Mutating a minibinder against dTDP-glucose 4,6-dehydratase

The target was a bacterial dTDP-glucose 4,6-dehydratase: MRAWHHTYGLPVLTTNCSNNYGPYHFPEKLIPLVILNALAGKPLPIYGDGQQVRDWLYVKDHCSAIRRVLEAGRLGQTYNVGGWNEKPNLEVVHTICAILDELQPHADGESYTGQISFVQDRPGHDRRYAIDARKLERELGWKPAETFETGIRKTVQWYLDNQTWVDNVTSGTYRNWVAQQYGAAA

The starting minibinder was: MIKTFKFKTKEDALDFYIILLFPEKERSEYFGEEIQMFELLSFKGKTVILDVKEEAKLLIEGVYQYVQQ

The two are predicted to dock like this:
């Protein structure tokens, strides 16, 4: 866990957060991967039976939580940030498909759920991963503003509206940059 | 390259920095190791000055637009 330190000498506070989702997330994560594969006609992979549970924290809620910790948090303390959105992965995928069925239906009228593909589970894939985030609410009164339903709809719509960014990220330019280290002169 | 980002509110400036700073674990999974995409030069009020790597420009400018919506 990385302690946050700021040029203005902000106190050392430590935060751990749940799985972030929302605009500008790379496609290696479940939510962006499912959205982009659905739109491309590709399989929506579900590892195992899809009952692995993760907590999902909308990006704007993450920002508001950090602002609250900086405003009122106690020095030297650790604050876990949760989205209060524990969902089985299969439920997440079905929710995304239902939204896409509404917002950009398949030409043939079939649901995006038809692209779901169950694949062998990865070694070490935890069945449930969730952060206990009660301290932040209890001590600082912070609660997420988005439900999963509201936040995920905003996210799907964002990816539909921002294809230029998506194309750039998926081109491989960023992947090659990591592999070769930054050596190209600007 | 040194870029100055000005915001309407202090909250937008902070959100911009938070979004860029905290998803490094997710980017690390994509890139294999933590890659420094920018260096913070100054954060005063509603103004953030970064030294930005060219490859990160589109991402950082995208986040800049996003927090102001």
């Amino acid at each position: 866990m990385r302690a946050w330190h700021h040029t203005y000498g902000l106190p050392v506070l430590t935060t751990n957060c749940s799985n972030n989702y929302g605009p500008y997330h790379f496609p290696e994560k479940l939510i962006p991967l499912v959205i982009l594969n659905a739109l491309a006609g590709k399989p929506l992979p579900i590892y195992g039976d899809g009952q692995q549970v993760r907590d999902w924290l909308y990006v704007k809620d993450h920002c508001s939580a950090i602002r609250r910790v900086l405003e009122a948090g106690r020095l030297g303390q650790t604050y876990n940030v949760g989205g209060w959105n524990e969902k089985p992965n299969l439920e997440v995928v079905h929710t995304i498909c239902a939204i896409l069925d509404e917002l950009q239906p398949h030409a043939d009228g079939e649901s995006y759920t038809g692209q779901i593909s169950f694949v062998q589970d990865r070694p070490g894939h935890d069945r449930r991963y969730a952060i206990d985030a009660r301290k932040l609410e209890r001590e600082l009164g912070w609660k997420p503003a988005e439900t999963f339903e509201t936040g995920i709809r905003k996210t799907v719509q964002w990816y539909l509206d921002n294809q230029t960014w998506v194309d750039n990220v998926t081109s491989g330019t960023y992947r090659n940059w990591v592999a070769q280290q930054y050596g190209a002169a600007a | 390259m040194i870029k100055t980002f000005k915001f309407k509110t202090k909250e937008d400036a902070l959100d911009f920095y938070i979004i860029l700073l905290f998803p490094e674990k997710e980017r690390s999974e994509y890139f294999g190791e933590e890659i420094q995409m920018f260096e913070l030069l100054s954060f005063k009020g509603k103004t953030v000055i970064l030294d930005v790597k060219e490859e990160a420009k589109l991402l950082i400018e995208g986040v800049y637009q996003y927090v102001q919506q």

All structures and binding outcomes here were predicted from models of the complex, not measured.

The first step was E11→Y/F22→M, both in the binder's first helix. E11 lay against the target's R67, and F22 against its W4, H62 and I66. In short, the variant was predicted to bind worse than the start. Y11 still met R67, but the pose shifted, and M22 touched the target's N20, V59 and H62. A flexible methionine may have filled this site less well than a ring, though neither mutation was tested alone.

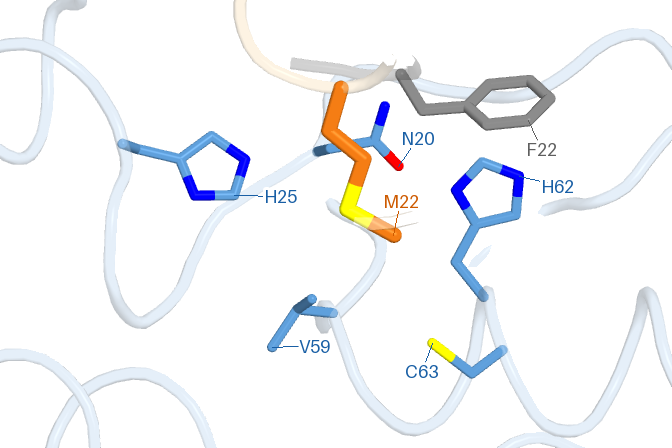
F22→M near target residues N20, H25, V59, H62 and C63, with the old side chain in gray, the new one in orange and the target in blue. Only one of the repeated predictions is pictured each time, with dashes for its possible hydrogen bonds; a bond that most other predictions lack is treated as absent in the text.

Next came K44→R, on the binder's second strand, where the lysine had no lasting contact with the target. Predicted affinity was about unchanged. The arginine found no partner either, so the swap simply kept a positive charge away from the interface.

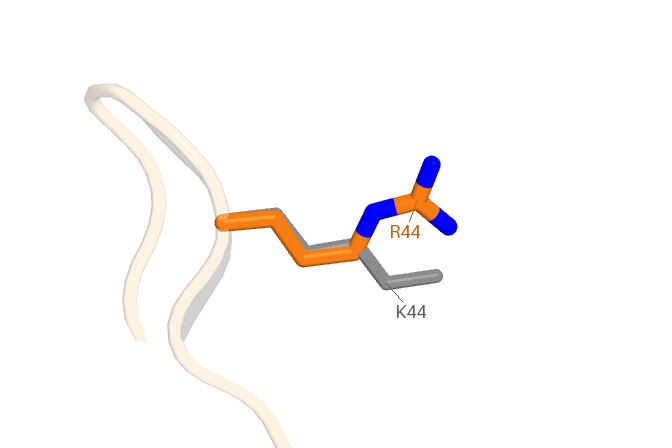
K44→R, with no target residue near enough to be drawn.

The third step examined R27→K in the first helix, where the arginine rested on the target's F26. The prediction was that it did little to binding. K27 only grazed the target's R2 and K29. As the pose shifted, the binder's F31 reached target E28, and a backbone hydrogen bond from the second helix to target Y24 gave way to one with W165. These changes may have balanced out.

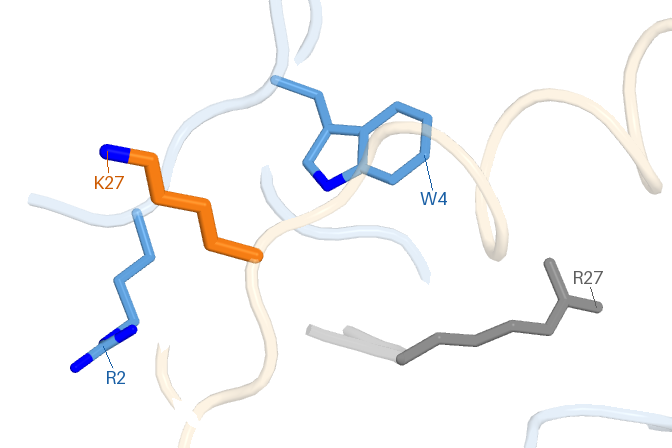
R27→K with the target's R2 and W4.

The fourth step was I18→K/I35→Y. In the first helix, I18 touched the target's C63 and I66, while I35, in a loop, touched its W177 and V178. This variant was predicted to bind far worse, and it could not be placed reliably on the target. Burying a charge in a nonpolar patch could explain that, but so could crowding by the tyrosine.

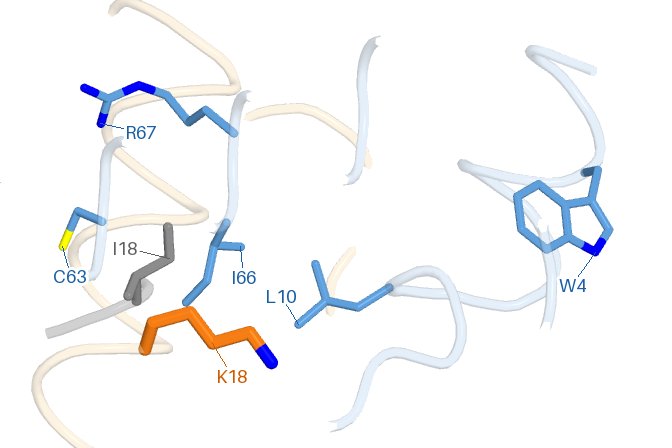
I18→K with the target's W4, L10, C63, I66 and R67.

D15→G changed a first-helix aspartate that touched the target's C63 and formed a salt bridge with its R67. Set against the start, still the best design so far, its modeled binding was far inferior. No dependable pose emerged. Glycine cannot form the salt bridge and also tends to destabilize helices, so both effects may have contributed.

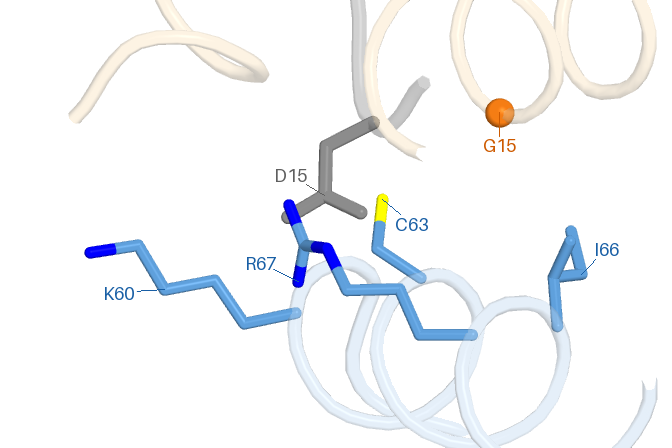
D15→G with the target's K60, C63, I66 and R67.

The sixth step paired L14→R with G62→K. The binder's L14 sat against the target's R67 and L70, and G62, in the second helix, made a backbone hydrogen bond to target Y24. The pair appeared highly detrimental to predicted binding, leaving no trustworthy model of the complex. An arginine beside R67 might have been repelled, or a lysine might not have fitted where glycine allowed a close approach.

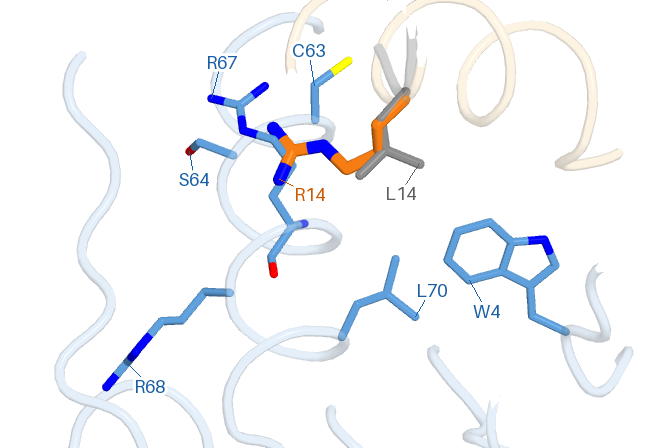
L14→R with the target's W4, C63, S64, R67, R68 and L70.

K53→T altered a binder loop whose lysine lay against the target's W177 and Y182. The short version was that predicted binding was far better, and this became the best design so far. T53 had no persistent target contact, though the binder's Y30 gained one with target P27, and its L58 with W165. Removing a long, charged side chain may have let the binder settle more comfortably, but the contacts alone did not explain so large a gain.

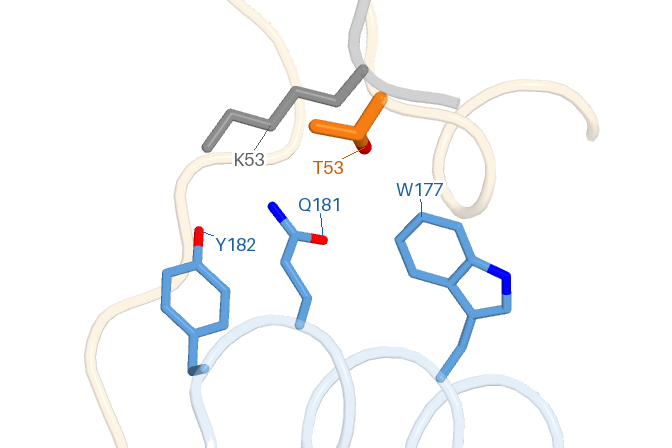
K53→T with the target's W177, Q181 and Y182.

The eighth step was Y66→W, in the second helix. The tyrosine then touched the target's P23 and K60 and hydrogen-bonded to its Y58. Modeled affinity stayed level with the best design so far, and the mutation was not kept. W66 lacked that hydrogen bond but covered the target's P23, Y24, V59 and K60, while the binder's D15 gained a salt bridge to K60. The broader ring perhaps made up for the missing hydroxyl.

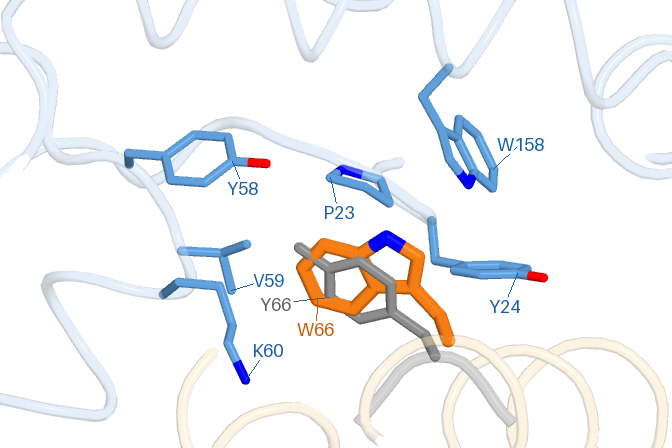
Y66→W with the target's P23, Y24, Y58, V59, K60 and W158.

The ninth step looked at P23→R, replacing a first-helix proline that had no regular contact with the target. The predicted call was enhanced binding, and R23 was carried forward with T53. In a shifted pose, the arginine hydrogen-bonded to the target's H25 and to the backbone of its P23 and Y24, although the binder's Y30 lost contacts. A long hydrogen-bond donor seemed to suit the exposed backbone of this target loop, and removing proline may also have relaxed the helix.

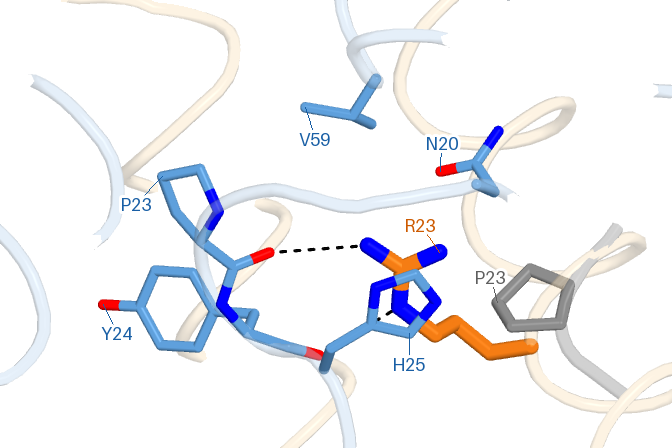
The binder's P23→R with the target's N20, P23, Y24, H25 and V59.

K25→R followed in the same helix, at a lysine with no consistent partner on the target. The variant was expected to bind about as well as the best design so far and was set aside. R25 merely brushed the target's T15, probably too lightly for the choice of basic residue to matter.

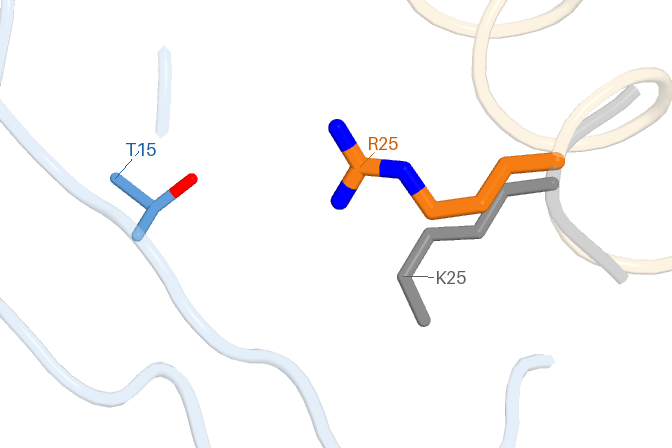
K25→R with the target's T15.

The eleventh step was F22→W/E33→M. The binder's F22 now lay against the target's C17, N20 and H62, and E33, in a loop, only skimmed target Q181. Compared with the best design so far, predicted binding was indistinguishable, so neither mutation was kept. W22 touched the target's W4, C17 and H62, and M33 reached its Y182. The site at position 22 apparently had room for a larger ring, though opposing effects of the two mutations could not be excluded.

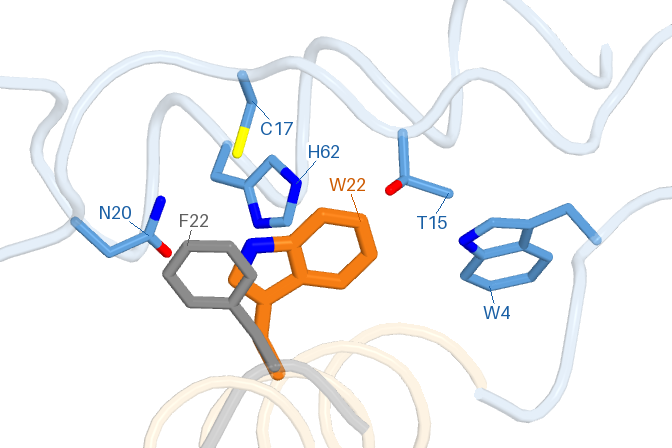
F22→W with the target's W4, T15, C17, N20 and H62.

Y66→H returned to the binder's tyrosine, which at this stage covered the target's P23, Y24, V59 and K60. The mutation appeared very harmful to computed binding. H66 kept P23 and Y24 but no longer reached V59 or K60, and the binder's R23 lost its hydrogen bonds to the target backbone. Since tryptophan had been tolerated, the smaller, more polar histidine probably covered too little of this patch to hold the neighboring contacts in place.

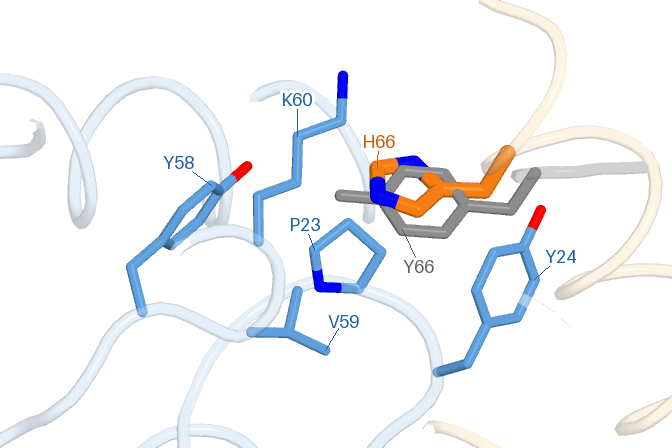
Y66→H with the target's P23, Y24, Y58, V59 and K60.

The thirteenth step combined Y17→W and E55→M. Y17, in the first helix, touched the target's W4, and E55, in the second, touched its W177. In brief, little or no change in binding was predicted, and the pair was dropped. W17 had no stable contact, while M55 met the target's Y174. Elsewhere the binder's M37 gained target F26 and its L59 lost Y24, so gains and losses may have canceled.

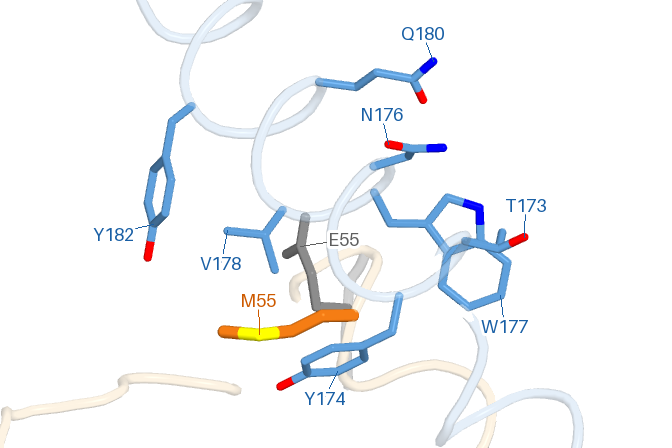
E55→M with the target's T173, Y174, N176, W177, V178, Q180 and Y182.

Y17→K/Y66→W changed two binder tyrosines, the first lying against the target's W4 and the second against its P23, Y24, V59 and K60. Predicted affinity improved over the best design so far, and both mutations were kept. K17 lay along the target's T7 and Y8 and hydrogen-bonded to the backbone of T7, while W66 retained P23, V59 and K60. The binder's I18 and L21 also reached Y8 and T7, respectively. Lysine offers a nonpolar stem and a hydrogen-bonding tip, which plausibly suited this site. The earlier neutral result for Y66→W pointed toward K17, but it came before R23 was present, so the credit remained uncertain.

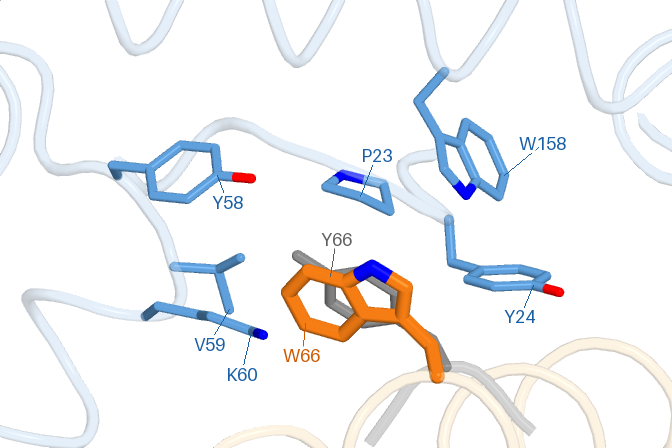
Y66→W with the target's P23, Y24, Y58, V59, K60 and W158.

The fifteenth step examined Y30→S, at a first-helix tyrosine resting on the target's E28. It was predicted to leave binding much the same and was not adopted. Serine still touched E28, and although a few contacts elsewhere lapsed, the ring seemed dispensable in this design.

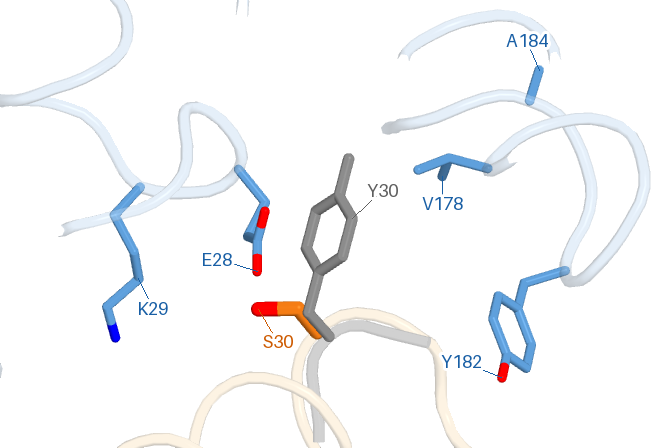
Y30→S with the target's E28, K29, V178, Y182 and A184.

L14→F changed the binder leucine that now touched the target's Y8, R67 and L70. The variant was modeled to bind about equally well, so leucine stayed. F14 kept R67 and L70 and traded Y8 for I66, suggesting that either hydrophobic side chain could cover this patch.

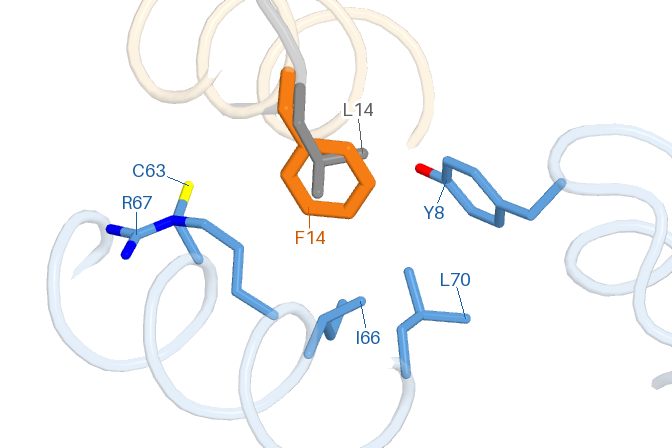
L14→F with the target's Y8, C63, I66, R67 and L70.

The best design overall carried Y17→K/P23→R/K53→T/Y66→W. It had a confidently modeled interface and was predicted to bind far better than the start.

Its sequence was: MIKTFKFKTKEDALDFKIILLFREKERSEYFGEEIQMFELLSFKGKTVILDVTEEAKLLIEGVYQWVQQ

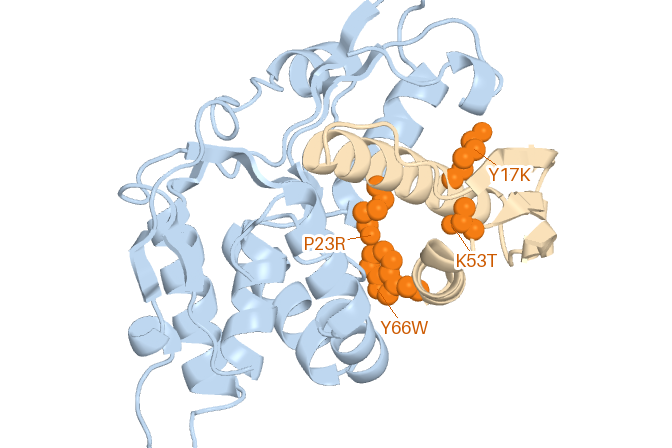
The final complex, with the target in pale blue, the binder in pale orange and the side chains that differ from the start as orange spheres.

Taken together, the predictions favored a first helix with hydrophobic residues at binder positions 14, 18 and 19, covering the target's Y8, V59, C63, I66 and L70, and an aspartate at 15 paired with target R67. They favored an aromatic ring at 22 beside target H62, and an arginine at 23 hydrogen-bonding to target Y24 and H25. A lysine at 17, reaching target T7, was favored in combination with W66. Binder position 66 called for a large aromatic residue, tyrosine or tryptophan, over the target's P23, V59 and K60, and at position 53 the predictions preferred threonine to lysine. The binder's F31, L58 and L59 added nonpolar contact around the target's W177 and W165, and E26 formed a salt bridge with target K29, though these four were never varied.

The swaps tried at binder positions 25, 27, 30 and 44 made little predicted difference. The clearest things to avoid were glycine at 15 and histidine at 66. Positive charges at 14, 18 or 62, tyrosine at 11 or 35, and methionine at 22 were also suspect, but each was seen only as half of an unfavorable pair.